# Substitutions in a minibinder against bacterial D-3-phosphoglycerate dehydrogenase

The starting design was a 91-residue helical minibinder, modelled against bacterial D-3-phosphoglycerate dehydrogenase.

Target: MDSTVGFINEKALSHMKSTALLFNFARGEIVDTKAVLNALAAGKLARYVTDFPTDELIGAQGVICIPHLGASTPESEENCANMAARQLKDYLENGNIVNSVNLPNCEMPRSGVQRITLLHQNVANMVGQITALLAAKNVNIANMINKSRGSVAYTMIDLDDEINGDVTAGLKGINGMIFVRVIK

Starting design: GSREERREKKAKALMKIAKRIVDLVKKEFKSRLSDLDEDDRRMVLLVIMSIVKGALKQFARAFNFDDDDGVDSTLSAVLKIVHDALASLLS

A model of the two together, with the target as the first chain:
């Protein structure tokens, strides 16, 4: 439950001077509408200015409703696009995931001579099977990170050796493996 | 303006961002994606779309695009357009 609902209530309004102006551009629910209308009617508040109009506020004495201005600017739109492009470039080049709707945030500085990324089910012993396969092929791990989010996990492994298609096929064959990608 | 006019402005803003993302992705990543096999390209596209969706949702929250009917529907439509545009990198 949001603890700020009704934060500006009858008690809060009673501490204000009768000439006071109340501005609410944050959220409609932080102001007790009935308390504000009563304060305006009683002369205990001079004006209420908000961009969160409701039917009971529109046309009420002492209330000024202005349009809600939840609009972006061209600069903020371009900044969002540029940030997304940088994050996508980093994913394609390095396998880092730092902003996605449903995948783990997972990033690691580059090391070794090759990187693999593994998207897989978040179930017991997935990391063990991955590392055992690499060990069986005499592939040494330089650095490794594993992160989970709900039912999926993401493992990034930097290798001291380049791997071939046989190693990649073996990794793809692990039960619960979803996606294996080799990044040079 | 009206509720419909405000909703249309928000949809246009999301679509402008999406088009810029598509343009930057195509420009920066075209050759890199073309070297992948079909299954790997499909999986990379899924990850890309998860990141794009995250960026658009973060933008929508930052500028209070919530509380409108159809913001989820608008986001889905924009994401379909992005997906279709980026899927051309798989051919």
């Amino acid at each position: 439950m949001d603890s700020t609902v009704g934060f500006i209530n009858e008690k809060a309004l009673s501490h204000m001077k009768s000439t006071a102006l109340l501005f609410n551009f944050a959220r409609g629910e932080i102001v007790d509408t009935k308390a504000v209308l009563n304060a305006l009617a009683a002369g205990k508040l001079a004006r209420y200015v908000t961009d969160f109009p409701t039917d009971e506020l529109i046309g009420a004495q002492g209330v000024i409703c202005i349009p809600h201005l939840g609009a972006s600017t061209p600069e903020s739109e371009e900044n969002c696009a540029n940030m997304a492009a940088r994050q996508l470039k980093d994913y394609l080049e390095n396998g880092n995931i730092v902003n996605s709707v449903n995948l783990p945030n997972c990033e690691m500085p580059r090391s070794g001579v090759q990187r693999i990324t593994l998207l897989h089910q978040n179930v017991a012993n997935m990391v063990g099977q991955i590392t055992a396969l690499l060990a069986a092929k005499n592939v040494n791990i330089a650095n490794m990170i594993n992160k989970s989010r709900g039912s999926v996990a993401y493992t990034m492994i930097d290798l001291d050796d380049e791997i071939n298609g046989d190693v990649t096929a073996g990794l793809k064959g692990i039960n619960g493996m979803i996606f294996v990608r080799v990044i040079k | 303006g009206s509720r419909e006019e405000r909703r249309e402005k928000k949809a246009k803003a999301l679509m402008k961002i999406a088009k810029r993302i598509v343009d930057l992705v195509k420009k920066e990543f075209k050759s890199r994606l073309s070297d992948l096999d079909e299954d790997d390209r499909r999986m990379v596209l899924l990850v890309i779309m998860s990141i794009v969706k995250g960026a658009l949702k973060q933008f929508a929250r930052a500028f209070n695009f919530d509380d409108d009917d159809g913001v989820d529907s608008t986001l889905s439509a924009v994401l379909k357009i992005v997906h279709d545009a980026l899927a051309s990198l798989l051919s």

The binder's first helix lay along the target helix bearing Glu77, Ala81 and Leu88. Its second helix covered target Leu88, Tyr91 and Phe179 and hydrogen-bonded to the loop from Asn99 to Asn102. All structures and outcomes here came from prediction, not from experiment.

Each candidate carried substitutions in the binder and was compared with the best design so far.

## Phenylalanine 29 to tryptophan, glutamine 58 to histidine

Phe29 rested on target Leu88, Lys89 and Leu92, and Gln58 hydrogen-bonded to target Asn99. Predicted affinity was essentially unchanged, and neither substitution was kept. The binder shifted and neither new residue held a lasting contact, suggesting that the original contacts were dispensable.

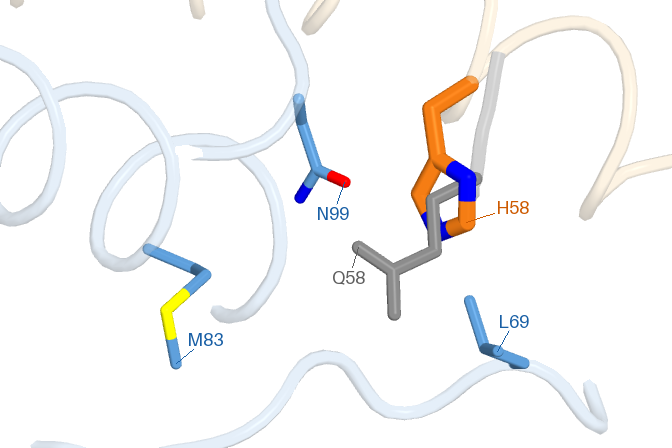
Glutamine 58 to histidine near target Leu69, Met83 and Asn99, with the old side chain gray, the new one orange and target residues blue. These views use one predicted model apiece and draw its polar contacts as dashes; the discussion ignores those that don't recur across predictions.

## Arginine 20 to asparagine, serine 50 to arginine

Arg20 formed a salt bridge with target Glu78, while Ser50 hydrogen-bonded to target Val101 and Asn102. The candidate came out level in the prediction and was set aside. The salt bridge and Asn102 bond disappeared, but Arg50 kept the backbone pairing with Val101, which may have mattered more.

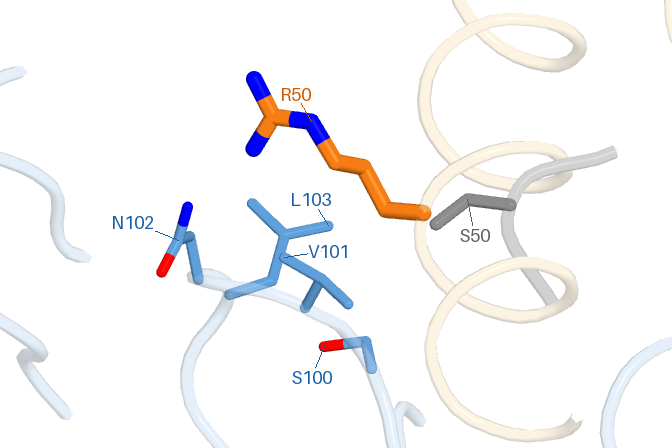
Serine 50 to arginine beside target Ser100, Val101, Asn102 and Leu103.

## Glycine 54 to glutamine

Gly54 only grazed target Asn99, Ser100 and Val101. Predicted affinity increased, and the substitution was carried forward. Gln54 lay against that whole stretch, probably filling space that glycine left empty. Binder Phe63 also gained a backbone hydrogen bond to target Gly70.

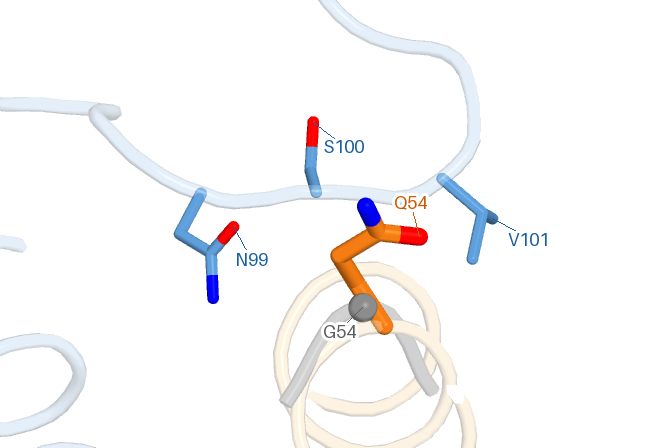
Glycine 54 to glutamine beside target Asn99, Ser100 and Val101.

## Leucine 24 to methionine, isoleucine 51 to arginine

Leu24 touched target Ala85, and Ile51 sat against target Leu88 and Tyr91. Predicted affinity fell sharply. Met24 retained its contact, while Arg51 left Tyr91 and hydrogen-bonded to target Gln87 and Asn99. Placing a charge in a hydrophobic patch was a plausible cause, though not separated from the methionine's effect.

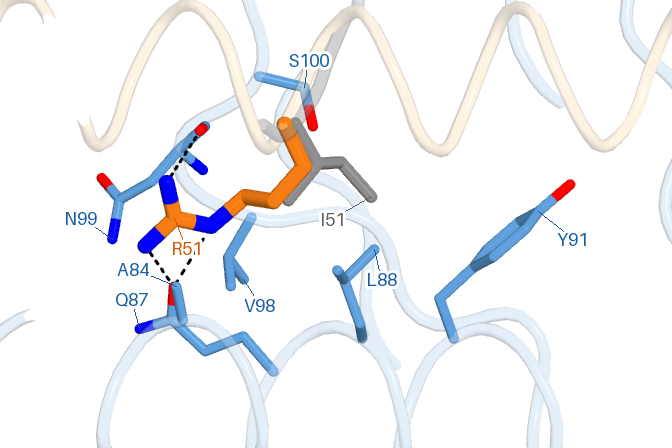
Isoleucine 51 to arginine among target residues including Gln87, Leu88, Tyr91 and Asn99.

## Lysine 16 to arginine, alanine 85 to glycine

Lys16 formed a salt bridge with target Glu77, and the binder's Ala85, in its third helix, had no persistent target contact. The modelled interface improved, and both substitutions were kept. Arg16 preserved the bridge, Gly85 stayed off the interface, and binder Val47 gained contact with target Ile97. Arginine's broad charged group may have suited the glutamate, but neither substitution could be credited alone.

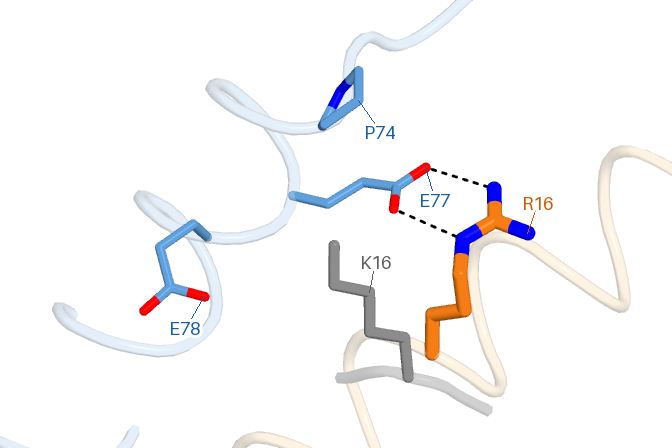
Lysine 16 to arginine near target Pro74, Glu77 and Glu78.

## Isoleucine 17 to leucine

Ile17 nestled against target Glu77, Cys80 and Ala81. The candidate came out behind in the prediction. Leu17 no longer reached Glu77, suggesting that side-chain shape mattered here as well as hydrophobicity.

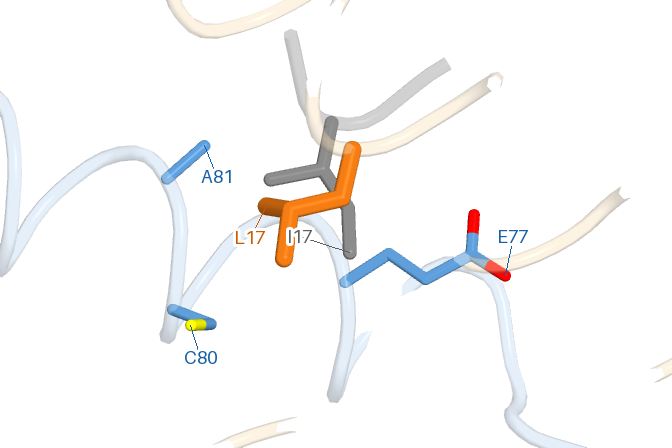
Isoleucine 17 to leucine against target Glu77, Cys80 and Ala81.

## Arginine 16 to lysine, leucine 33 to methionine

Arg16 paired with target Glu77, and Leu33 brushed target Leu92. Predicted affinity decreased. Lys16 still made the salt bridge, but Met33 had no stable contact and the binder moved. This fitted a preference for arginine without isolating it.

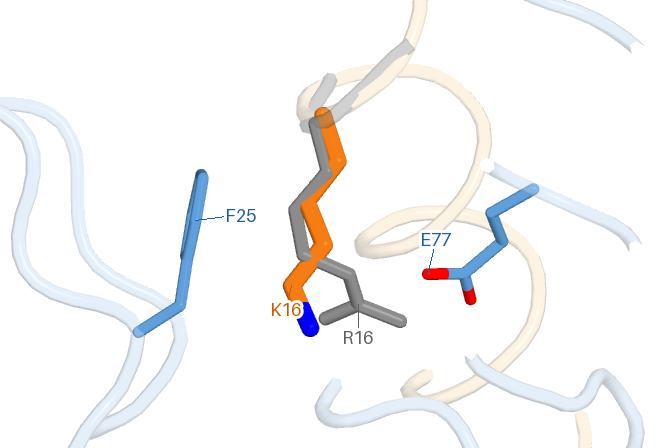
Arginine 16 to lysine near target Phe25 and Glu77, with the old binder superimposed on the new pose.

## Isoleucine 17 to tyrosine

Tyrosine replaced the isoleucine lying on target Glu77, Cys80 and Ala81. The substitution was expected to hurt. Tyr17 hydrogen-bonded to the Cys80 backbone but lost Glu77, and binder Phe59 parted from target Ser72 and Ser76. The bulky ring probably disturbed the neighbouring packing.

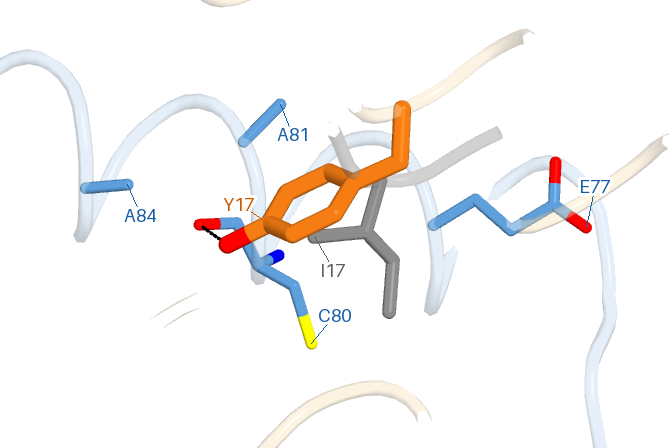
Isoleucine 17 to tyrosine near target Glu77, Cys80, Ala81 and Ala84.

## Isoleucine 17 to methionine

This candidate also started from Ile17 and its contacts with target Glu77, Cys80 and Ala81. The modelled interface deteriorated. Met17 retained only Ala81, and binder Phe59 again lost the target serines. Isoleucine's compact, beta-branched shape seemed to fit better than any replacement tried.

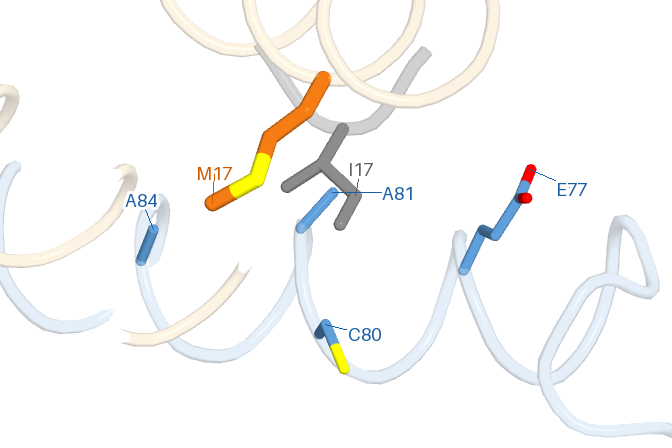
Isoleucine 17 to methionine near target Glu77, Cys80, Ala81 and Ala84.

## Phenylalanine 65 to leucine

Phe65, in a binder loop, lightly touched target Gly70 and Ser72. Predicted affinity fell. Leu65 only skimmed Ser72, and so small a contact change did not explain the result.

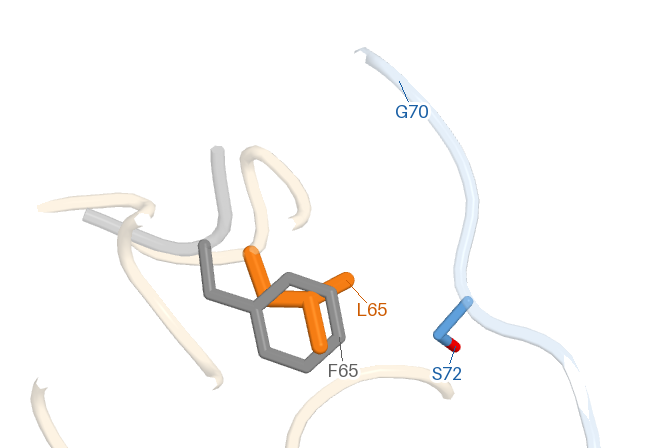
Phenylalanine 65 to leucine near target Gly70 and Ser72.

## Alanine 13 to arginine, isoleucine 51 to tyrosine

Ala13 grazed target Ser72 and Glu77, while Ile51 rested on target Leu88 and Tyr91. The candidate came out far behind in the prediction. Arg13 added a hydrogen bond to Ser72 and a salt bridge to Glu77. Tyr51 bonded to the target Val98 backbone but left Tyr91, and binder Val44 and Val47 lost hydrophobic contacts. Crowding at position 51 may have outweighed the polar gains, although Arg13 could also have contributed.

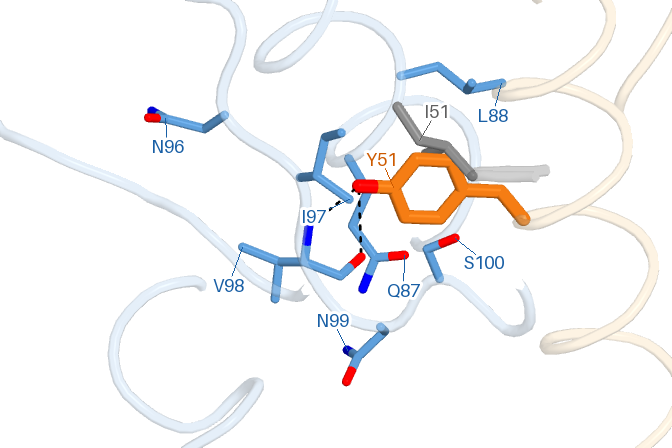
Isoleucine 51 to tyrosine among target residues including Gln87, Leu88, Val98 and Asn99.

## Isoleucine 21 to valine

Ile21 covered target Ala81 and Ala84. Shortening it was expected to hurt binding. Val21 reached only Ala81, probably leaving a gap over the small target side chains.

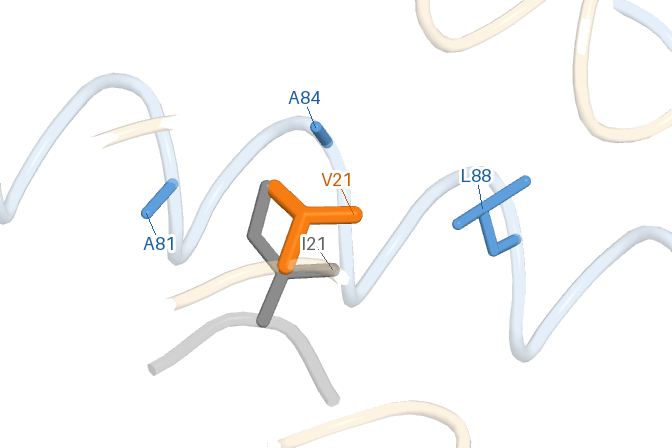
Isoleucine 21 to valine near target Ala81, Ala84 and Leu88.

## Valine 47 to alanine, glutamine 54 to glutamate

Val47 contacted target Tyr91, Ile97 and Leu103, and Gln54 lay along target Asn99 to Val101. Predicted affinity decreased greatly. The binder shifted, Ala47 kept only Tyr91, and Glu54 lost Val101. Reduced hydrophobic burial, the added charge or both could have been responsible.

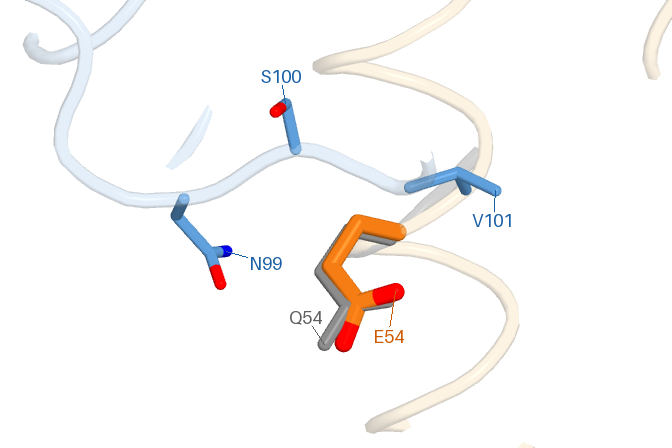
Glutamine 54 to glutamate beside target Asn99, Ser100 and Val101.

## Alanine 62 to tyrosine, phenylalanine 63 to isoleucine

Ala62 made no lasting target contact, whereas Phe63 lay on target Ala71, Ser72 and Ser76. The modelled interface held roughly steady, and the pair was not kept. Ile63 retained only Ser72, while Tyr62 brushed target His68, Gly70, Ala71 and Ser76, perhaps compensating for the lost ring.

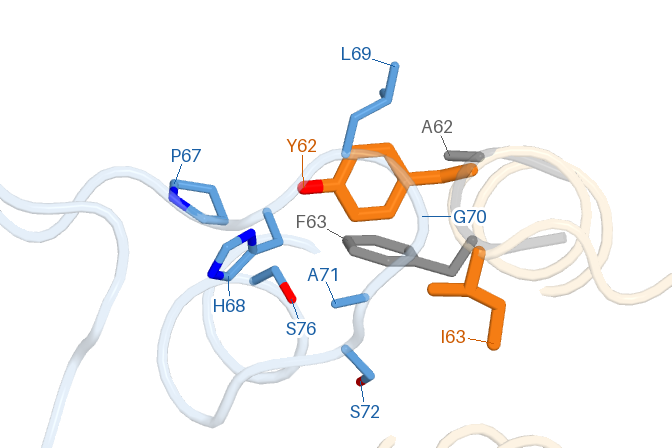
Alanine 62 to tyrosine and phenylalanine 63 to isoleucine near target Pro67 through Ser72, and Ser76.

## Arginine 32 to histidine, valine 47 to isoleucine

Arg32 touched target Leu92 and Glu93, and Val47 met target Tyr91, Ile97 and Leu103. Predicted affinity scarcely moved, so neither substitution was adopted. His32 kept the same partners, and Ile47 exchanged Ile97 for target Phe179, apparently an even hydrophobic trade.

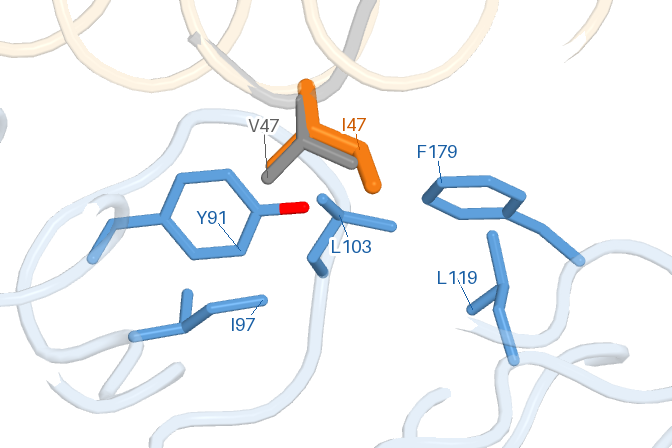
Valine 47 to isoleucine among target Tyr91, Ile97, Leu103, Leu119 and Phe179.

## Phenylalanine 59 to aspartate

Phe59 spanned target Ser72, Ser76, Glu77 and Cys80. The modelled interface deteriorated. The binder repositioned, and Asp59 touched only Cys80. The likely costs were the missing aromatic surface and a negative charge near Glu77.

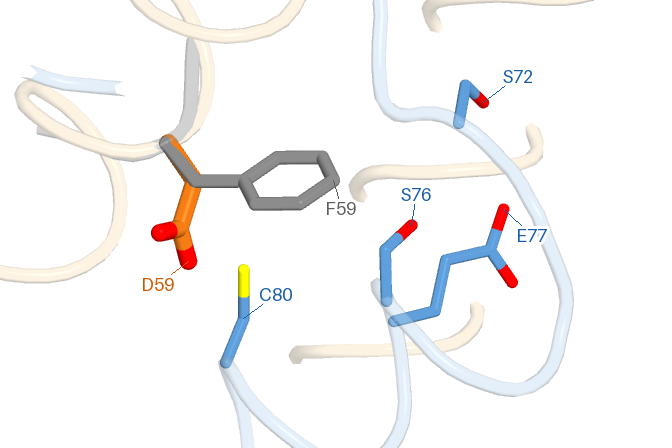
Phenylalanine 59 to aspartate near target Ser72, Ser76, Glu77 and Cys80.

## Glutamine 54 to threonine

Gln54 lay against target Asn99, Ser100 and Val101. Predicted affinity fell steeply. Thr54 kept these contacts and added hydrogen bonds to the loop backbone. However, binder Ser50 lost its backbone pairing with Val101 and its bond to target Asn102, while gaining one to Ser100. The short, branched side chain may have forced a poorer fit along the loop.

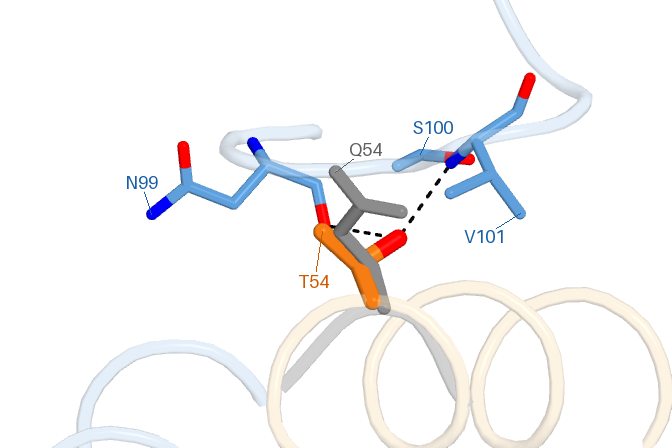
Glutamine 54 to threonine beside target Asn99, Ser100 and Val101.

## The resulting design

The best design overall combined glycine 54 to glutamine, lysine 16 to arginine and alanine 85 to glycine. Its interface was predicted with confidence and was far better than the starting model's.

Final design: GSREERREKKAKALMRIAKRIVDLVKKEFKSRLSDLDEDDRRMVLLVIMSIVKQALKQFARAFNFDDDDGVDSTLSAVLKIVHDGLASLLS

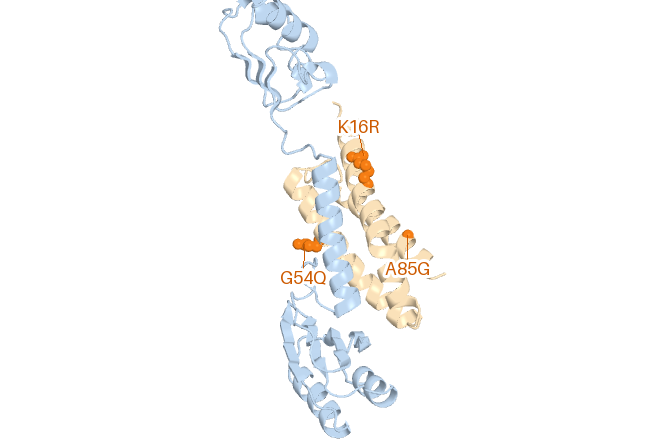
The final complex, with the target pale blue, the binder pale orange and side chains differing from the start as orange spheres.

## What the target wants from a binder

The predictions favored closely fitted hydrophobic side chains along the target helix: isoleucine at binder positions 17 and 21, over target Cys80, Ala81 and Ala84, and phenylalanine at position 59. Against the target's Leu88, Tyr91 and Leu103 patch, they favored Ile51 and valine or isoleucine at position 47, though this evidence came from paired substitutions.

At the target's Asn99 to Val101 loop, the models preferred glutamine at binder position 54, with Ser50 nearby pairing with the Val101 backbone. Binder Arg16 opposite target Glu77 had more tentative support, and Phe65 was preferred to leucine for unclear reasons.

The predictions argued against reshaping binder position 17, shortening position 21, or placing threonine at 54 or aspartate at 59. Less directly, they disfavored charged or bulky residues at 51 and the combination of Ala47 with Glu54. Extra hydrogen bonds repeatedly failed to raise predicted affinity when existing contacts were lost along the way.